# Nanobody mutations against an anti-sigma factor antagonist

The target is an anti-sigma factor antagonist from Chlamydiota: MELREEKSGKAVIFFLKGRLDSTSSPEVEKRILEVIGEAIKHILLDFSALDYISSAGIRILVHCHKELEKKGGEIFLVSVPKPIENVLYITGFLPYFKIFEGKTQALEALSS

Starting nanobody, numbered sequentially: EVQLVESGGGLVQAGGSLRLSCVASGITDDDDIMAWYRQPPGNERDWVATILDEVTNYADSVKGRFTVSRDNAKNTLYLQMNSLEPEDTATYYCWDFENEIWGQGTLVTVSS

The predicted pose of the binder on its target:
Amino acid sequence: MELREEKSGKAVIFFLKGRLDSTSSPEVEKRILEVIGEAIKHILLDFSALDYISSAGIRILVHCHKELEKKGGEIFLVSVPKPIENVLYITGFLPYFKIFEGKTQALEALSS
Amino acid sequence: EVQLVESGGGLVQAGGSLRLSCVASGITDDDDIMAWYRQPPGNERDWVATILDEVTNYADSVKGRFTVSRDNAKNTLYLQMNSLEPEDTATYYCWDFENEIWGQGTLVTVSS
């Protein structure tokens, strides 16, 4: 798992590469929660290079989403590959997240 | 080997309540996603509710009437169904994401 972050205006974008599973999820969760603790309210998760997501991966996304909501913020998922989208769908978590085709669309939604 | 066994189905009048149970045998992961699906007679299986840790999500048709919960000490998933309608008539299935297994189903019949 490779995790890169980038600041874009009032948002932080995380780029996930590889597998979001029980091994990688704790570090990813820690980094996202640290950004939430720095009063960032808008987080984009770019899934374009994400190959796999497990129950542990979905759990940390849900947890981070709930923590950000408590602070009036929101997590957007960006560029979700079809296999990953299907996992979110069959687990019933697809409607839980706002999903955008690319970061441009997601950033525009924040400006609205 | 993990197995899922549903119980608690039966015949109930409209407006009534039922509580379904799904007991998992074998070694399960407490972090796992579990869900309830239902298959109305002659129709496809439809997603009903999902639980991951304390987070729950519901199909629009059952929101406010059904509650999913889990007792990890008993390896048991529950579905509390209130204000039942004839359209809730179906075979209800328990599903485990990580193990990709279904239970045998329990029939719920709601009479008008």

Every structure and binding effect here is a computed prediction, not a measurement.

## 1. I33→N/L52→M

The starting nanobody is the first template, meaning the best design so far. Its I33 (CDR1) packs against target S55, I58, T91 and F93, and its L52 (CDR2) against target I58, R59 and F93. What do asparagine and methionine do here?

Result: The mutant scores far below the template, with no reliable docked structure. Polar asparagine may suit this largely hydrophobic patch poorly, but methionine could also be responsible.

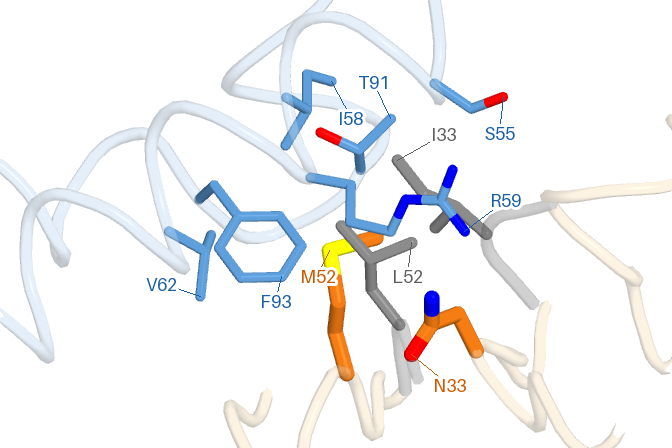
I33→N/L52→M near target I58 and F93, with old side chains gray, new ones orange and target residues blue. These views use one predicted model apiece and draw its polar contacts as dashes; the text counts only contacts that most of the models share.

## 2. D53→Q

Binder D53 (CDR2) only grazes target R59. How does neutral glutamine compare?

Result: Predicted binding is essentially unchanged, and the template stays. Q53 packs against target R59, perhaps offsetting the lost charge attraction.

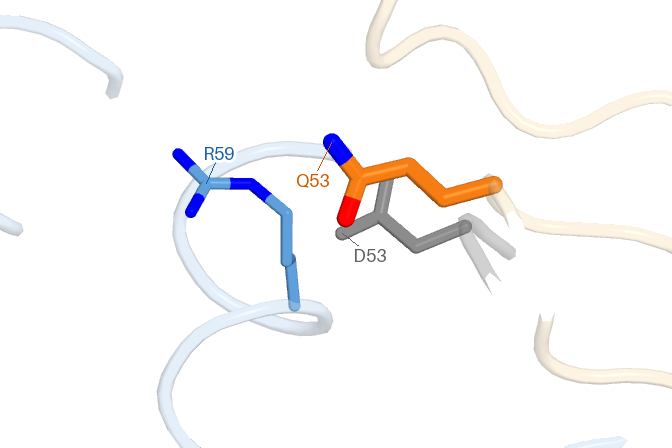
D53→Q beside target R59.

## 3. I33→L/L52→V

Binder I33 and L52 share target I58 and F93. What if leucine and valine take their places?

Result: This mutant is predicted to bind better and becomes the template. L33 packs against target I58 and T91, and its backbone hydrogen-bonds to target S55. V52 meets target S55, R59 and F93. Binder V55 and N57 also reach target F93, suggesting that the pair lets CDR2 settle more snugly.

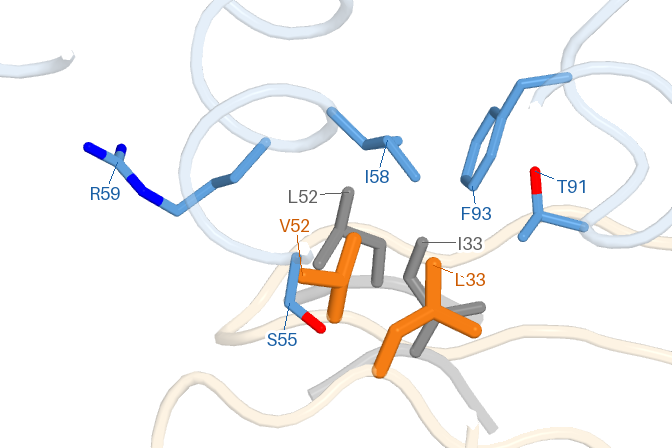
I33→L/L52→V among target S55, I58, R59, T91 and F93.

## 4. D32→E/E98→L

Binder D32 (CDR1) brushes the target's helical S55, while E98 (CDR3) hydrogen-bonds to that serine's side chain and backbone. What follows from lengthening one and making the other hydrophobic?

Result: Predicted binding is far worse. E32 still only brushes the serine, and L98 makes no lasting contact. The lost hydrogen bonds are the likelier cause, and a salt bridge from binder D31 to target R59 does not compensate.

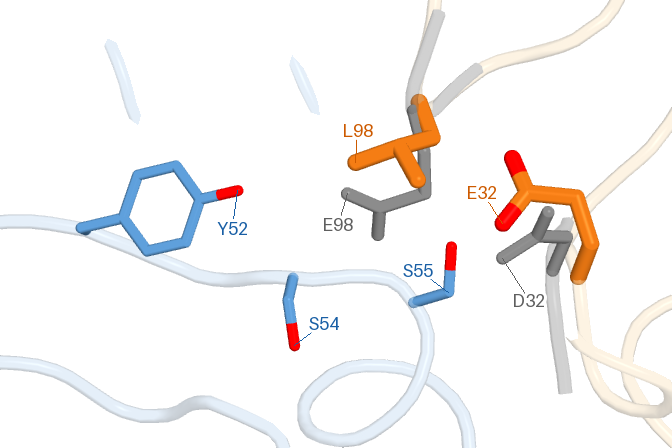
D32→E/E98→L near target Y52, S54 and S55.

## 5. L33→A/N57→M

Binder L33 lies against target I58 and T91. Binder N57 (CDR2) hydrogen-bonds to target Y96 and the G92 backbone, and touches target F93. How do alanine and methionine fare?

Result: They score far below the template, and their placement is uncertain. Alanine plausibly leaves a gap, while methionine cannot reproduce the amide's hydrogen bonds.

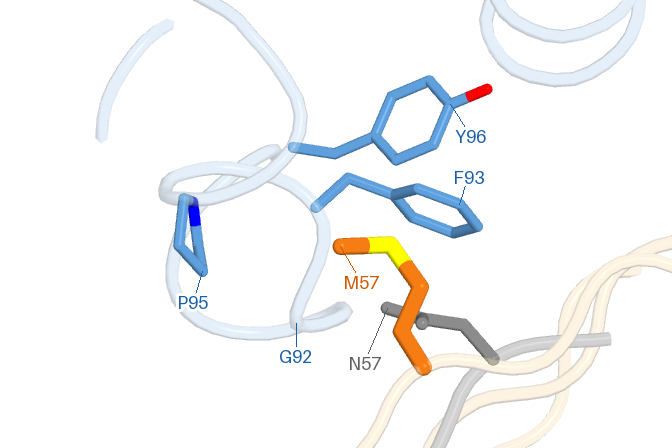
N57→M near target G92, F93 and Y96.

## 6. W95→R

Binder W95 (CDR3) rests on the target's helical I90 and T91. What does arginine change?

Result: The mutant is predicted to bind worse. R95 holds no stable contact, the nanobody shifts, and its L33 loses the hydrogen bond to target S55. The broad indole ring probably helps seat the binder.

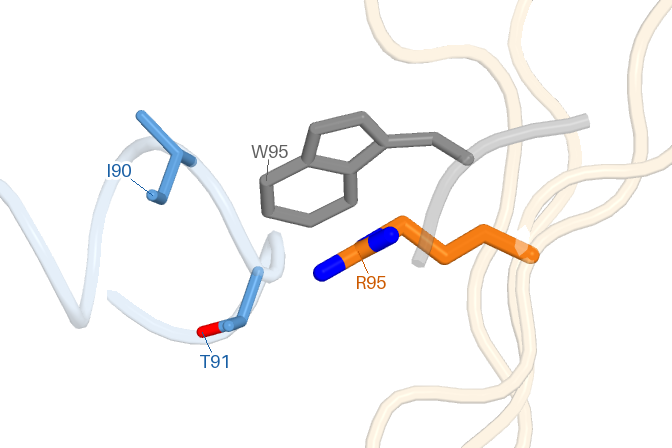
W95→R beside target I90 and T91.

## 7. M34→L

Binder M34 (CDR1) has no persistent contact with the target. Does leucine make a difference?

Result: It scores level with the template, which is kept. L34 also stays off the target, probably explaining the tolerance despite small contact changes elsewhere.

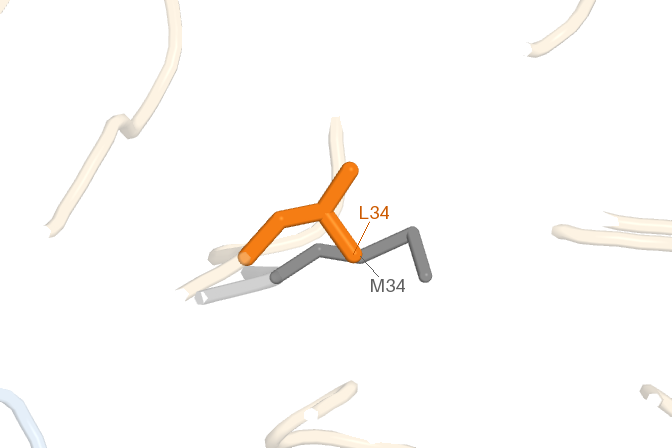
M34→L, with no target residue near enough to draw.

## 8. T50→H/F97→T

Binder T50 (CDR2) hydrogen-bonds to the target's T91 backbone and touches its F93. Binder F97 (CDR3) spans target S54, S55, I58, V87 and T91. What happens with histidine and threonine?

Result: Predicted binding is much worse, and no convincing complex emerges. Histidine may crowd its site, or threonine may supply too little hydrophobic surface.

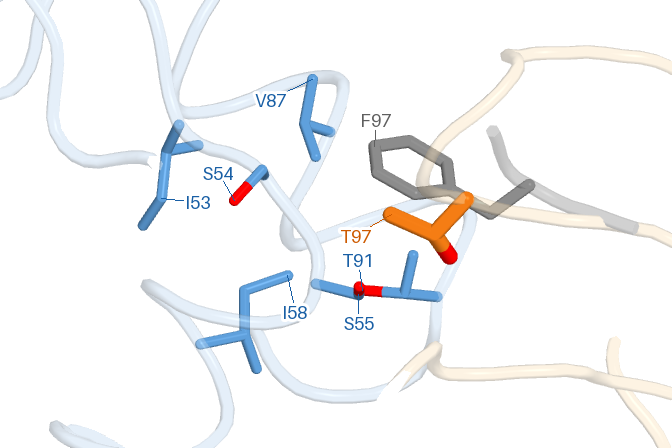
F97→T near target S55, I58, V87 and T91.

## 9. F97→L/E98→D

Binder F97 covers the patch around target V87, and E98 hydrogen-bonds to target S55. What if both become smaller?

Result: The pair scores above the template and replaces it. L97 packs only against target V87, while D98 preserves the serine hydrogen bonds. A shorter acid may hold them with less flexibility, or leucine may fit more easily; the contacts do not settle which.

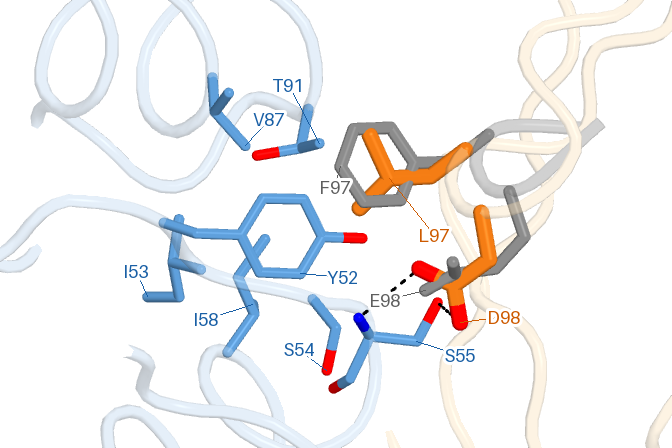
F97→L/E98→D near target S55, I58 and V87.

## 10. V52→K/D98→T

Binder V52 touches target R59 and F93, and D98 engages target S55. How do lysine and threonine compare?

Result: The mutant falls far below the template, without a dependable binding mode. Lysine brings positive charge near the target's arginine and threonine removes the carboxylate, so either could be the cause.

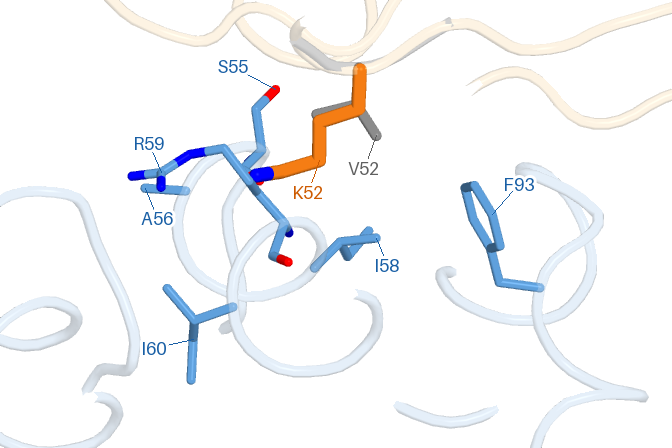
V52→K overlaid on the template's pose, near target I58, R59 and F93.

## 11. N57→W

Binder N57 hydrogen-bonds to the target's G92 backbone and packs against its F93 and Y96. What does tryptophan do here?

Result: It is predicted to bind worse. W57 keeps those partners and adds target V62 and the T91 backbone, but binder L33, T50 and V52 all lose target F93. The large ring seems to displace its neighbors.

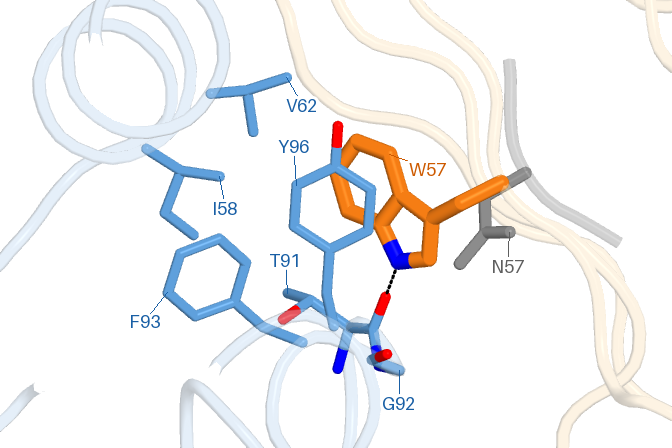
N57→W near target V62, G92, F93 and Y96.

## 12. L97→G

Binder L97 packs only against target V87. What happens without its side chain?

Result: Glycine scores far below the template, leaving the docking uncertain. Lost hydrophobic cover and a floppier CDR3 are both plausible reasons.

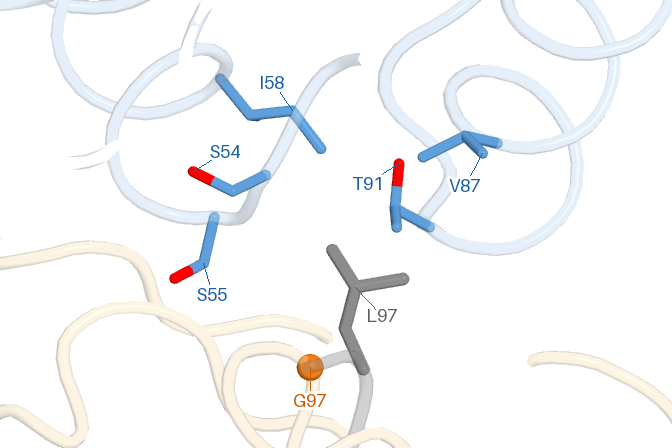
L97→G near target I58, V87 and T91.

## 13. V55→S/L97→F

Binder V55 (CDR2) lies against target V62 and F93, and L97 against target V87. How does serine perform alongside the original phenylalanine?

Result: Predicted binding is worse. Binder S55 trades hydrophobic packing for a hydrogen bond to target K66, and F97 regains its broad contacts. The trade may be unfavorable, though phenylalanine could contribute too.

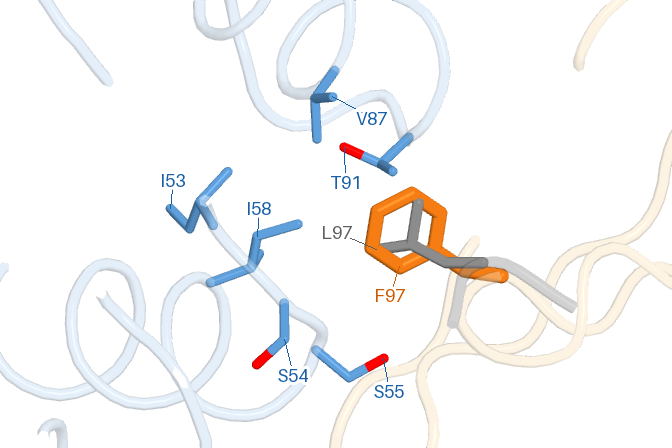
L97→F near target S55, I58, V87 and T91.

## 14. D98→N

Binder D98 hydrogen-bonds to the side chain and backbone of target S55. Does its charge matter?

Result: Asparagine scores below the template. N98 keeps those hydrogen bonds but no longer packs against the serine. A carboxylate probably accepts them more strongly than a neutral amide does.

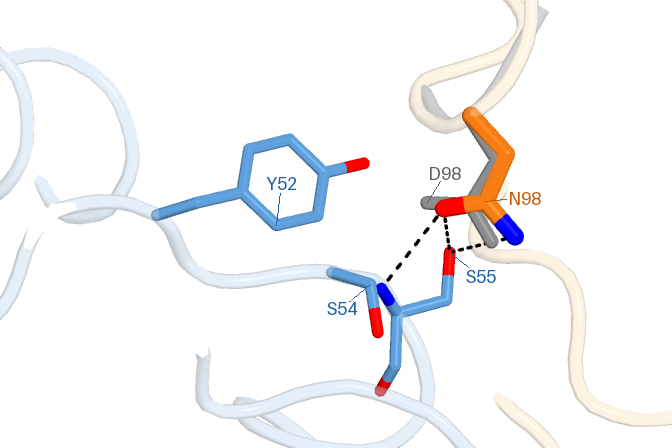
D98→N near target Y52, S54 and S55.

## 15. D31→E/T56→G

Binder D31 (CDR1) just reaches target S55, and T56 (CDR2) skims target Y96. What do glutamate and glycine bring?

Result: The mutant is predicted to bind far worse. E31 forms a salt bridge with target R59, G56 leaves the interface, and binder V55 loses target F93. Glycine may loosen CDR2, but the contacts hardly explain so large a drop.

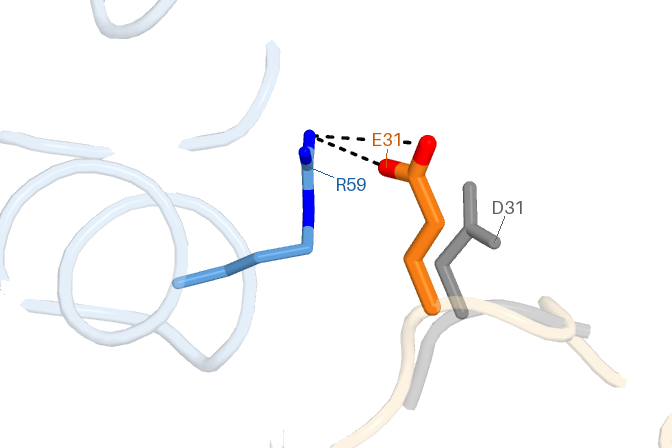
D31→E beside target R59.

## 16. N57→D

Binder N57 meets target G92, F93 and Y96. How does similarly sized aspartate compare?

Result: It scores below the template. D57 retains only packing against target Y96, probably because a carboxylate cannot donate a hydrogen bond to the target's G92 backbone carbonyl.

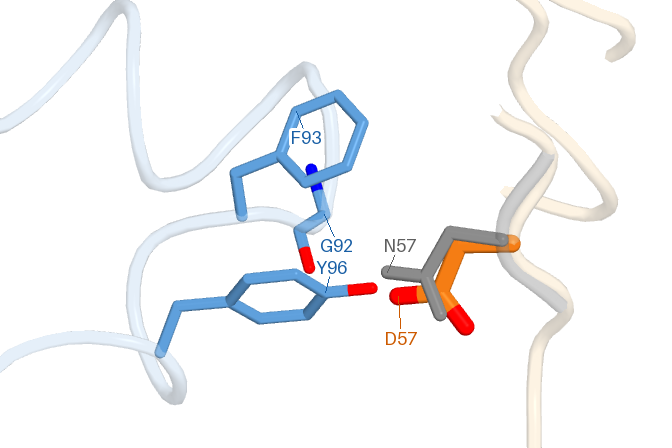
N57→D near target G92, F93 and Y96.

## 17. V55→I

Binder V55 packs against target V62 and F93. What does one more carbon do?

Result: Isoleucine is predicted to bind better and becomes the template. I55 keeps both partners, and likely fills the hydrophobic space between them more fully.

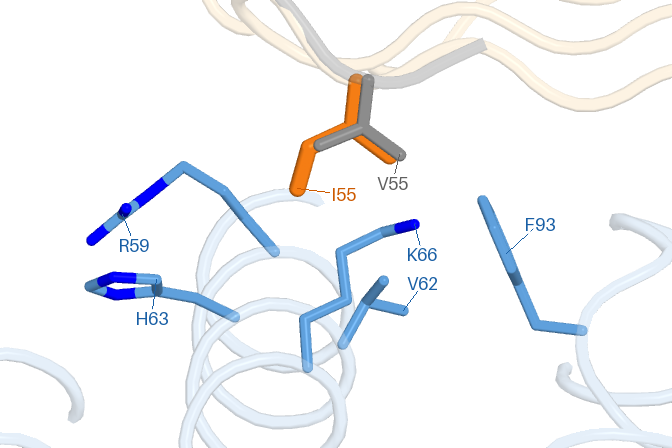
V55→I near target R59, V62, K66 and F93.

## What the predictions favor

The best design carries I33→L/L52→V/V55→I/F97→L/E98→D. It has a confidently modelled interface and is predicted to bind far better than the starting nanobody.

Final sequence: EVQLVESGGGLVQAGGSLRLSCVASGITDDDDLMAWYRQPPGNERDWVATIVDEITNYADSVKGRFTVSRDNAKNTLYLQMNSLEPEDTATYYCWDLDNEIWGQGTLVTVSS

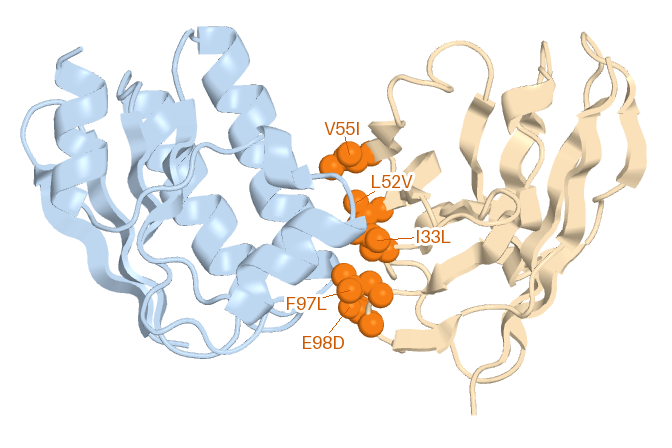
The final complex, with the target pale blue, the binder pale orange and mutated side chains as orange spheres.

The predictions favor aliphatic side chains over the target's helical face: binder L33 on target I58 and T91, V52 on target R59 and F93, I55 on target V62 and F93, and L97 on target V87. Binder W95 supplies aromatic cover for target I90 and T91.

Polar partners complete the interface. Target S55 prefers an acid at binder position 98, and the target's G92 backbone a compact donor such as N57. Binder T50 and framework Y37 hydrogen-bond to the target's T91 and I90 backbones, respectively, although neither is tested alone.

The changes to avoid are arginine at binder position 95, glycine at 97, loss of charge at 98, and tryptophan or aspartate at 57. Polar replacements at binder positions 33, 52 and 55 also look unfavorable, though they appear only in paired mutations. Extra contacts or a new salt bridge do not by themselves ensure better predicted binding.